A histidine sits among aspartates and glutamates on one helix of our target, a universal stress protein from Halobacteriales. That helix, a loop and a strand bearing two arginines make up the site.

Here is the target: MTERILLSLDGSATEGDGAETTDRAEATDRAINHALASAERTGATVHALYVVDTGRYGEPALSSAEIFVDDAEDAGHELLAAVDRRGRERDIVVRTRCCHGRPNEELPAYAAEIDADAVVLAGRRRPGRVRRELERVADTVVAPGALVGG

And here is our starting minibinder, 94 residues long: PSVVEVYREALRKMRENPEGRKELELFREYVKEKFGEDPLKEEFVRSLPENPEEALEALRSAKMILYRVLGDGEEPQEIFRKIFYVKKEVRKQL

Structure prediction before any mutation:
């Protein structure tokens, strides 16, 4: 029985331009719909996570690098708010989290924190090590691109 | 919530935390350097609705500090969402 679905989001769908950005936005939309549809069927709570990749910058300081982090945070909250709205329209409980760090470390840590039953990955592909860590927590892990097309 | 209400909440959360109190002096220096203002003064706080550029910068800086001070676990997520919402509304004025 599925009670807690982790929906993992990142900035790959909203950064850049052209056809590649559009394709990633559509793939992200399909992942969101998949998680919400699964929650609709099972009664699960959707835990949407957006990780701002700050592992390369160290501790934030009041500096110009903070503008890029602020933009990423705003983009993350925008996407999380959209997931929350779409969930409310379907009577799905959505919880959202925007955090900082190294996505490949924060994602499995969050999955363990919520004791996720299923993980739906939107956005960037993750290293095999990360997928295996997620599989140790959750029964189901849906990779990016697994929902592409028909 | 209004920009003033959210900004006051952010300042309060900084003051309530020992690390936040350390960060407040850096915050004051940053805003003074950028705008010639003291971000803790009531005159500045009340002026934010009339000064969207200053409001966005102050909210951005406050958010950055709060992430450092409070972390990004479940408890602080509400203030981060509030800051996002009011920043979005202030941006519409520009």
């Amino acid at each position: 029985m599925t009670e807690r679905i982790l929906l993992s989001l990142d900035g790959s769908a909203t950064e850049g331009d052209g056809a590649e950005t559009t394709d990633r936005a559509e793939a992200t939309d399909r992942a969101i719909n998949h998680a919400l549809a699964s929650a609709e069927r099972t009664g699960a709570t959707v835990h949407a996570l957006y990780v701002v990749d700050t592992g390369r910058y160290g501790e934030p300081a009041l500096s110009s690098a903070e503008i890029f982090v602020d933009d990423a945070e705003d983009a993350g909250h925008e996407l999380l708010a959209a997931v929350d709205r779409r969930g409310r329209e379907r009577d799905i409980v959505v919880r959202t989290r925007c955090c900082h760090g190294r996505p490949n470390e924060e994602l499995p840590a969050y999955a363990a924190e919520i004791d996720a039953d299923a993980v739906v990955l939107a956005g960037r592909r993750r290293p095999g090590r990360v997928r295996r860590e997620l599989e140790r927590v959750a029964d189901t892990v849906v990779a990016p691109g697994a929902l592409v097309g028909g | 919530p209004s920009v003033v209400e959210v900004y006051r909440e952010a300042l309060r959360k900084m003051r309530e935390n020992p690390e936040g109190r350390k960060e407040l002096e850096l915050f004051r220096e940053y805003v003074k350097e950028k705008f010639g203002e003291d971000p803790l003064k009531e005159e500045f706080v009340r002026s934010l609705p009339e000064n969207p550029e200053e409001a966005l910068e102050a909210l951005r800086s406050a958010k950055m500090i709060l992430y450092r001070v409070l972390g990004d676990g479940e408890e602080p997520q509400e203030i981060f969402r509030k800051i996002f919402y009011v920043k979005k509304e202030v941006r519409k004025q520009l």

The structures and effects I describe come from a prediction model, and real binding may differ. Mutated residues always belong to the binder, and the partners they touch to the target.

We begin with Tyr30→Arg and Arg60→Ile. The tyrosine rests on target Leu62, the arginine on Asp70. In terms of predicted binding, this is an improvement over the start. Arg30 forms a salt bridge with target Glu66, Ile60 stays against Asp70, and binder Arg91 gains a bridge to Asp70. The added charge pairing probably helps, though we cannot separate the mutations. This variant becomes the parent sequence, our best so far and the one we build on.

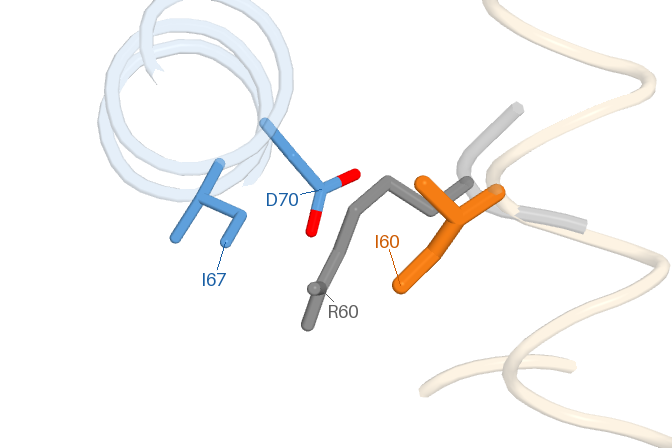
Arg60→Ile beside target Ile67 and Asp70, with the old side chain gray, the new one orange and target residues blue. Dashes in these pictures mark polar contacts in a single prediction; a bond that most other predictions lack is treated as absent in the text.

Next come Asp72→Thr and Lys87→Tyr. Asp72, in a binder loop, touches target Cys99 and hydrogen-bonds to the His100 backbone, while Lys87 pairs with Asp70 and Asp74. As a result of these mutations, predicted affinity drops sharply. The model cannot place the binder reliably, perhaps because both charged anchors are gone.

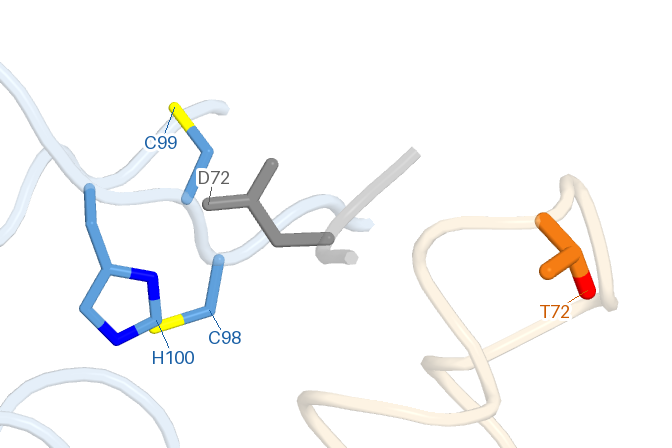
Asp72→Thr, overlaid on the parent's pose, near target Cys99 and His100.

Now take Asp72→His and Lys87→Arg, altering those same contacts with the strand and the acidic helix. Here, computed binding goes far down. No dependable pose emerges. Arginine keeps the positive charge, so either its shape or the loss of the aspartate may be responsible.

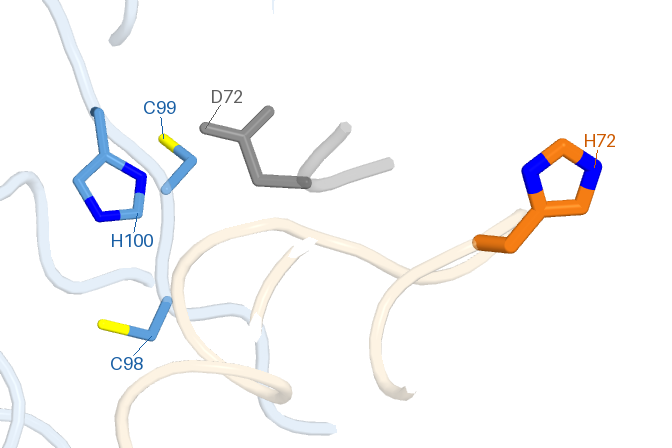
Asp72→His, overlaid on the parent's pose, near target Cys99 and His100.

Arg30→His and Lys63→Tyr replace the partner of target Glu66 and a lysine bridging Asp70, Glu73 and Asp74. The prediction is a much less potent binder than the parent sequence. Its placement is uncertain, plausibly because less positive charge faces the acidic helix.

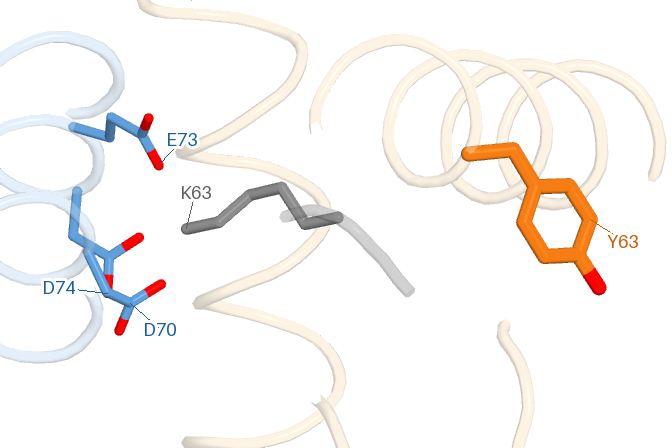
Lys63→Tyr, overlaid on the parent's pose, near target Asp70, Glu73 and Asp74.

Consider Gln77→Arg with Lys87→Arg. The glutamine lies against target Arg97 and bonds to the Cys98 backbone; the lysine bridges Asp70 and Asp74. For modelled binding, this is a long step backward. There is no trustworthy pose, though an arginine beside target Arg97 could be repelled.

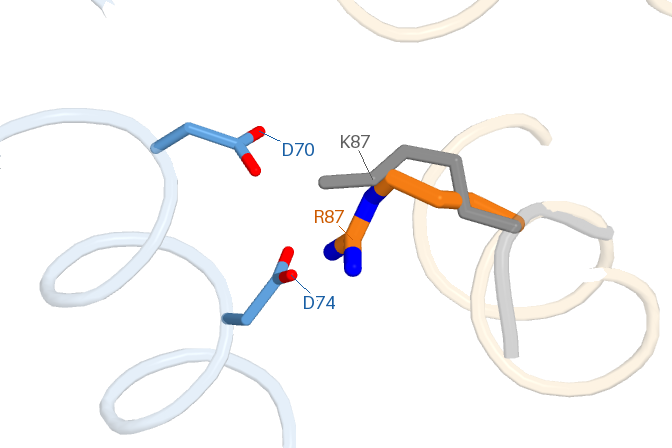
Lys87→Arg, overlaid on the parent's pose, near target Asp70 and Asp74.

Then we have Met64→His and Phe80→Tyr. The methionine leans on target Glu66, and the phenylalanine grazes His77. With these mutations, predicted affinity increases greatly. His64 nestles against target Pro60, Ala61, Val69 and Asp70 and hydrogen-bonds to Glu66 and Glu73, while binder Arg68 gains a bond to the Ala61 backbone. Tyr80 still only grazes His77. A polar ring between two acids seems the likelier explanation, although neither mutation is tested alone. Both join the parent sequence.

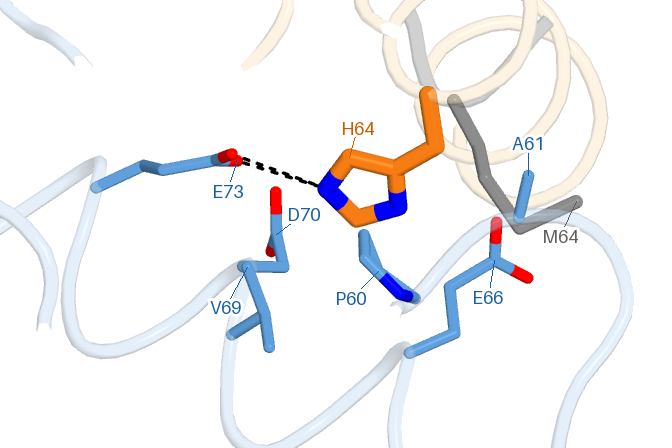
Met64→His among target Pro60, Ala61, Glu66, Val69, Asp70 and Glu73.

Back in the binder loop, Asp72→Val and Glu74→Met replace the partners of the target's His100 backbone and Arg95. Note that expected binding goes down steeply. The model finds no convincing arrangement, presumably because hydrophobic side chains cannot supply those polar links.

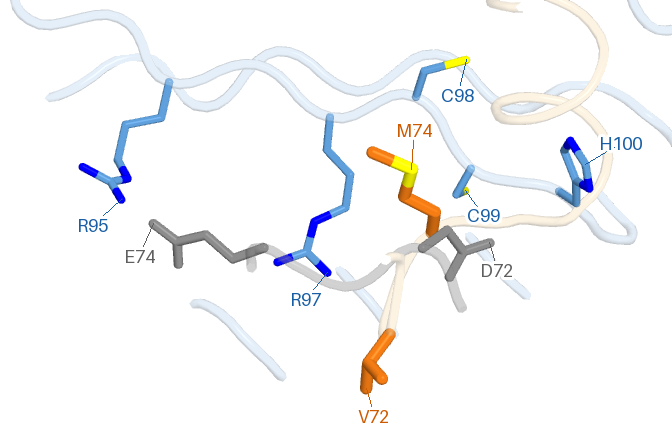
Asp72→Val and Glu74→Met, overlaid on the parent's pose, near target Arg95, Arg97 and His100.

Phe84→Met and Lys87→Gly change a ring lying across target Asp74, His77 and Glu78, and the lysine bridging Asp70 and Asp74. They are predicted to render the binder far less potent. The pose is unresolved; glycine offers no salt bridge and may also loosen the binder's helix.

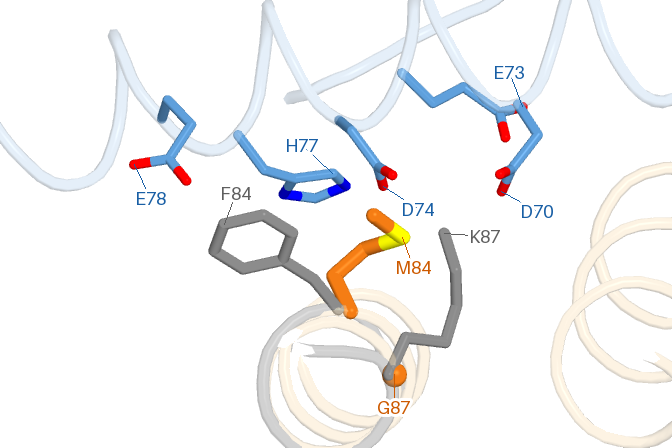
Phe84→Met and Lys87→Gly, overlaid on the parent's pose, near target Asp70, Asp74, His77 and Glu78.

What about Tyr67→Glu and Lys88→Tyr? Tyr67 touches target His100 and bonds to the Cys98 backbone, and Lys88 pairs with Glu78. In computed binding, this falls well behind the parent sequence. No reliable complex appears. Adding an acid and removing a base probably suits this acidic surface poorly.

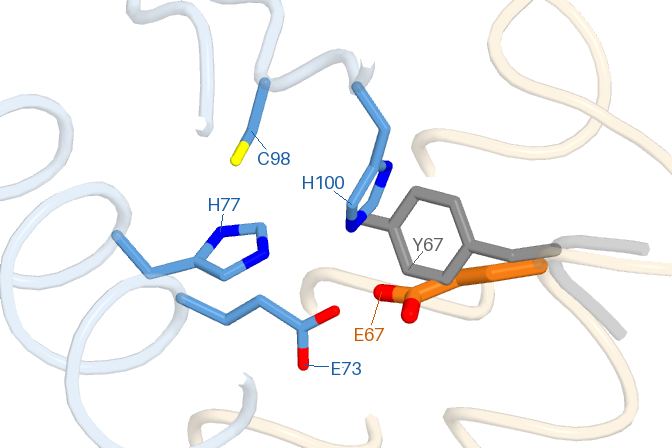
Tyr67→Glu near target Glu73, His77, Cys98 and His100.

Arg68→Gly and Tyr80→Glu alter the bond to the target's Ala61 backbone and the light touch on His77. As a result, predicted affinity decreases. Gly68 makes no lasting contact, and Glu80 rests on His77 but approaches target Glu73. Either the lost bond or repulsion between acids could explain it.

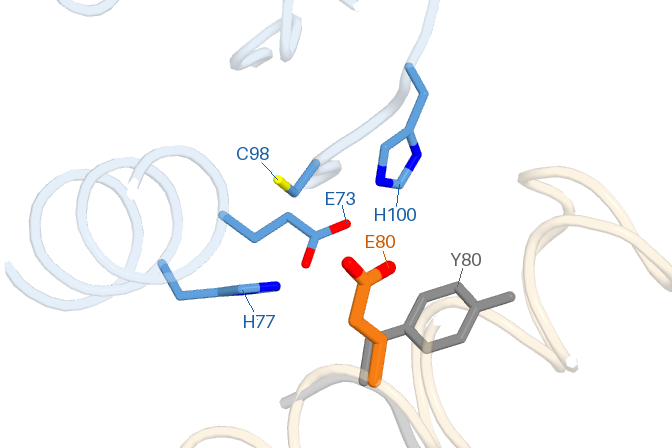
Tyr80→Glu near target Glu73 and His77.

With Arg68→Phe and Gln77→His, we change the side chains bonded to the target backbone at Ala61 and Cys98. Here, modelled binding goes down a long way. The binder has no clear placement, which suggests these rings substitute poorly for flexible hydrogen-bond donors.

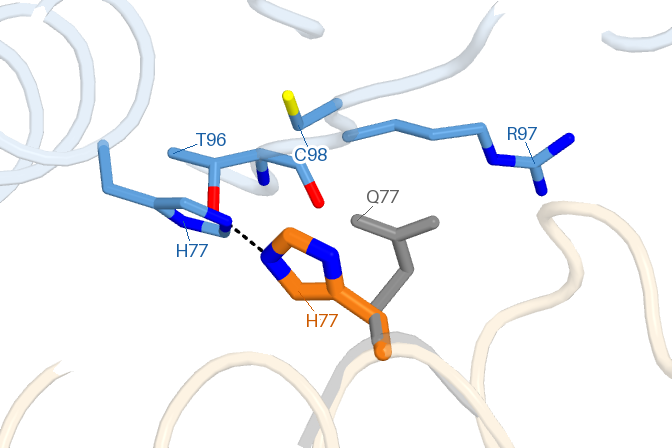
Gln77→His near target Thr96, Arg97 and Cys98.

Arg30→Val and Glu74→Lys replace the salt-bridge partners of target Glu66 and Arg95. We expect from the model a far less potent binder. Val30 keeps a contact with target Leu62 but loses the bridge, and Lys74 sets positive charge beside Arg95. Both changes plausibly contribute.

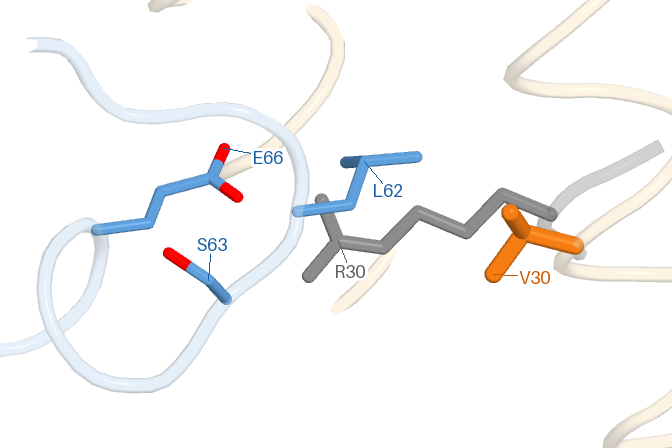
Arg30→Val near target Leu62, Ser63 and Glu66.

Turn to Tyr67→Phe and Phe84→Ile, where the tyrosine bonds to target Cys98 and the phenylalanine spans Asp74, His77 and Glu78. In terms of predicted binding, this is a large step backward. Phe67 touches target Glu73 and His100 without the backbone bond, and Ile84 reaches only His77. The hydroxyl, the broad ring or both seem to matter.

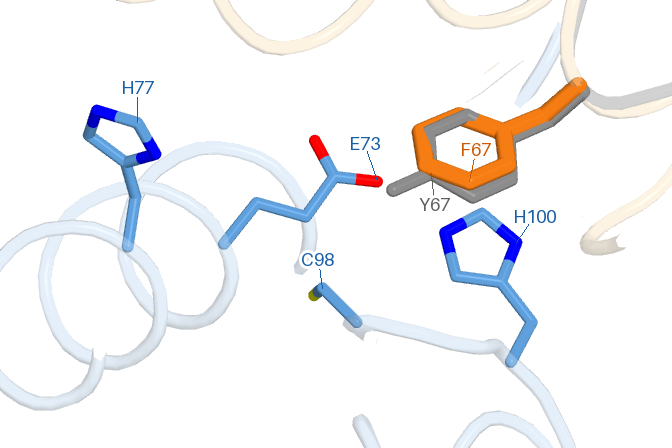
Tyr67→Phe near target Glu73, Cys98 and His100.

Arg30→Glu and Glu74→Arg reverse the charges facing target Glu66 and Arg95. As a result, computed affinity falls substantially. Glu30 merely brushes target Leu62, and Arg74 sits near Arg95. With both bridges gone, mismatched charge is the likely cause.

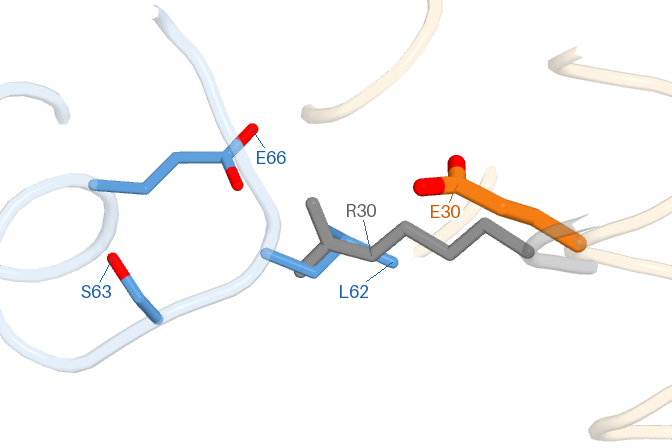
Arg30→Glu near target Leu62, Ser63 and Glu66.

Glu74→Asn and Tyr80→Thr put small polar groups where the binder pairs with target Arg95 and skims His77. Note that predicted binding goes down markedly. Asn74 bonds to target Arg97 instead, Thr80 still skims His77, and binder Arg81 loses its bond to the Thr96 backbone. The new bond apparently cannot make up for the losses.

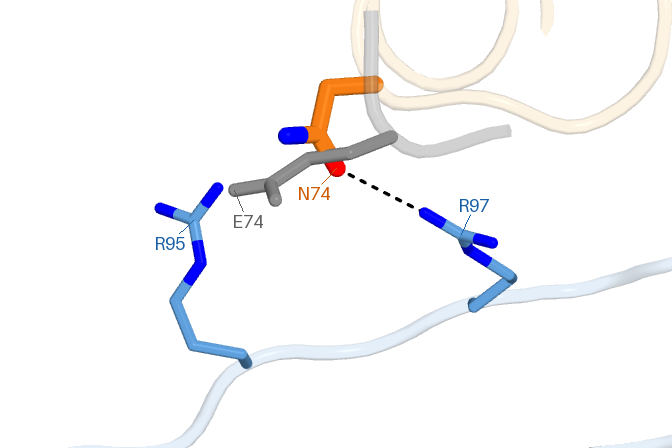
Glu74→Asn near target Arg95 and Arg97.

Now for Ile65→Trp and Gln77→Tyr. The isoleucine scarcely reaches target Ala61 and Leu62; the glutamine meets Arg97 and Cys98. These mutations are expected to leave the binder much less potent. Both rings add packing, and Tyr77 bonds to target Thr96, but the glutamine's bond to Cys98 disappears, as do links from binder Arg30 and Ser61 to Glu66. The bulk may displace neighboring contacts.

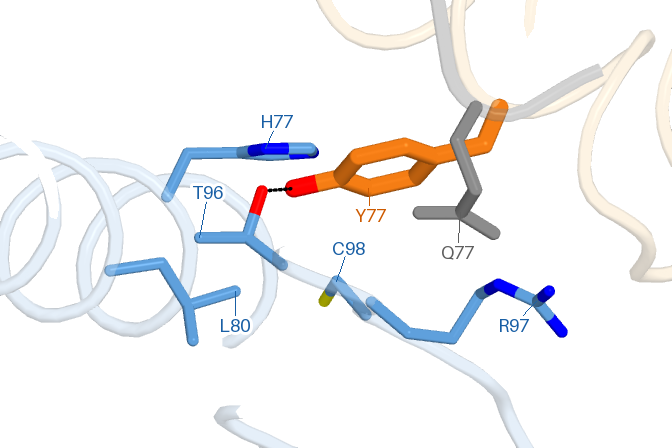
Gln77→Tyr near target His77, Thr96, Arg97 and Cys98.

Asp72→Leu and Arg81→Gly change residues that hydrogen-bond to target His100 and Thr96. For modelled binding, this is a major step back from the parent sequence. No credible pose results, perhaps because neither replacement has a side chain able to bond to the strand.

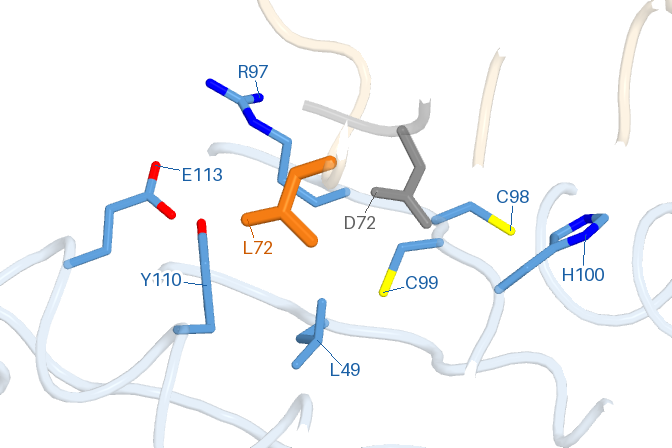
Asp72→Leu near target Cys98, Cys99 and His100.

Gly73→Ala and Tyr80→Asn involve residues that only brush target Arg97 and His77. With this pair, predicted affinity decreases greatly. Both contacts stay faint, and binder Gln77 comes off target Arg97 while other contacts appear. These shifts do not clearly explain the drop.

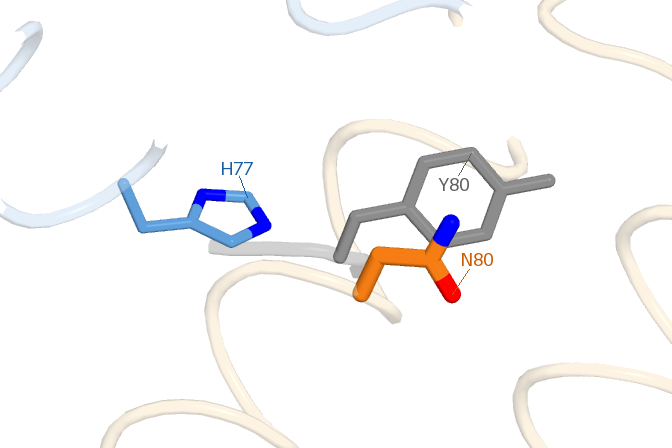
Tyr80→Asn beside target His77.

The best design overall therefore carries Tyr30→Arg, Arg60→Ile, Met64→His and Phe80→Tyr. Its interface is confidently modelled, and it is predicted to bind far better than the start.

Here is its sequence: PSVVEVYREALRKMRENPEGRKELELFRERVKEKFGEDPLKEEFVRSLPENPEEALEALISAKHILYRVLGDGEEPQEIYRKIFYVKKEVRKQL

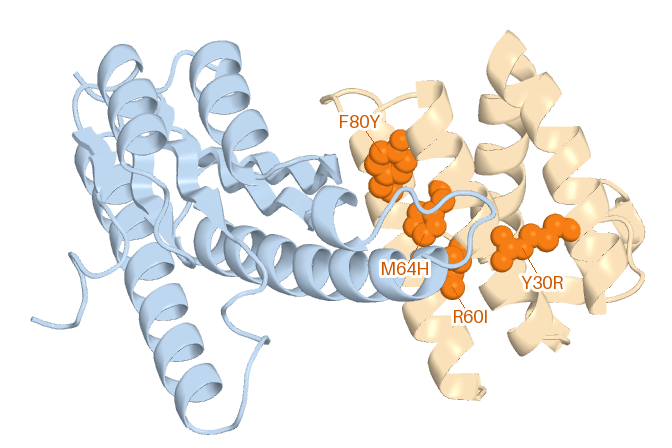
The whole final complex, with the target pale blue, the binder pale orange and side chains that differ from the start as orange spheres.

So what does this target want? The predictions favor positive charge toward its acidic helix, from binder Arg30, Lys63, Lys87, Lys88 and Arg91, with His64 bonding between two glutamates and Ile60 and Phe84 providing packing. Along the strand they favor hydrogen bonds to the backbone from binder Tyr67, Asp72, Gln77 and Arg81, plus Glu74 opposite target Arg95. Binder Arg68 holds the target's loop.

Since the mutations come in pairs, each individual role remains an inference. Still, the predictions argue against putting like charges together, stripping polar anchors, or trading backbone hydrogen bonds for bulk.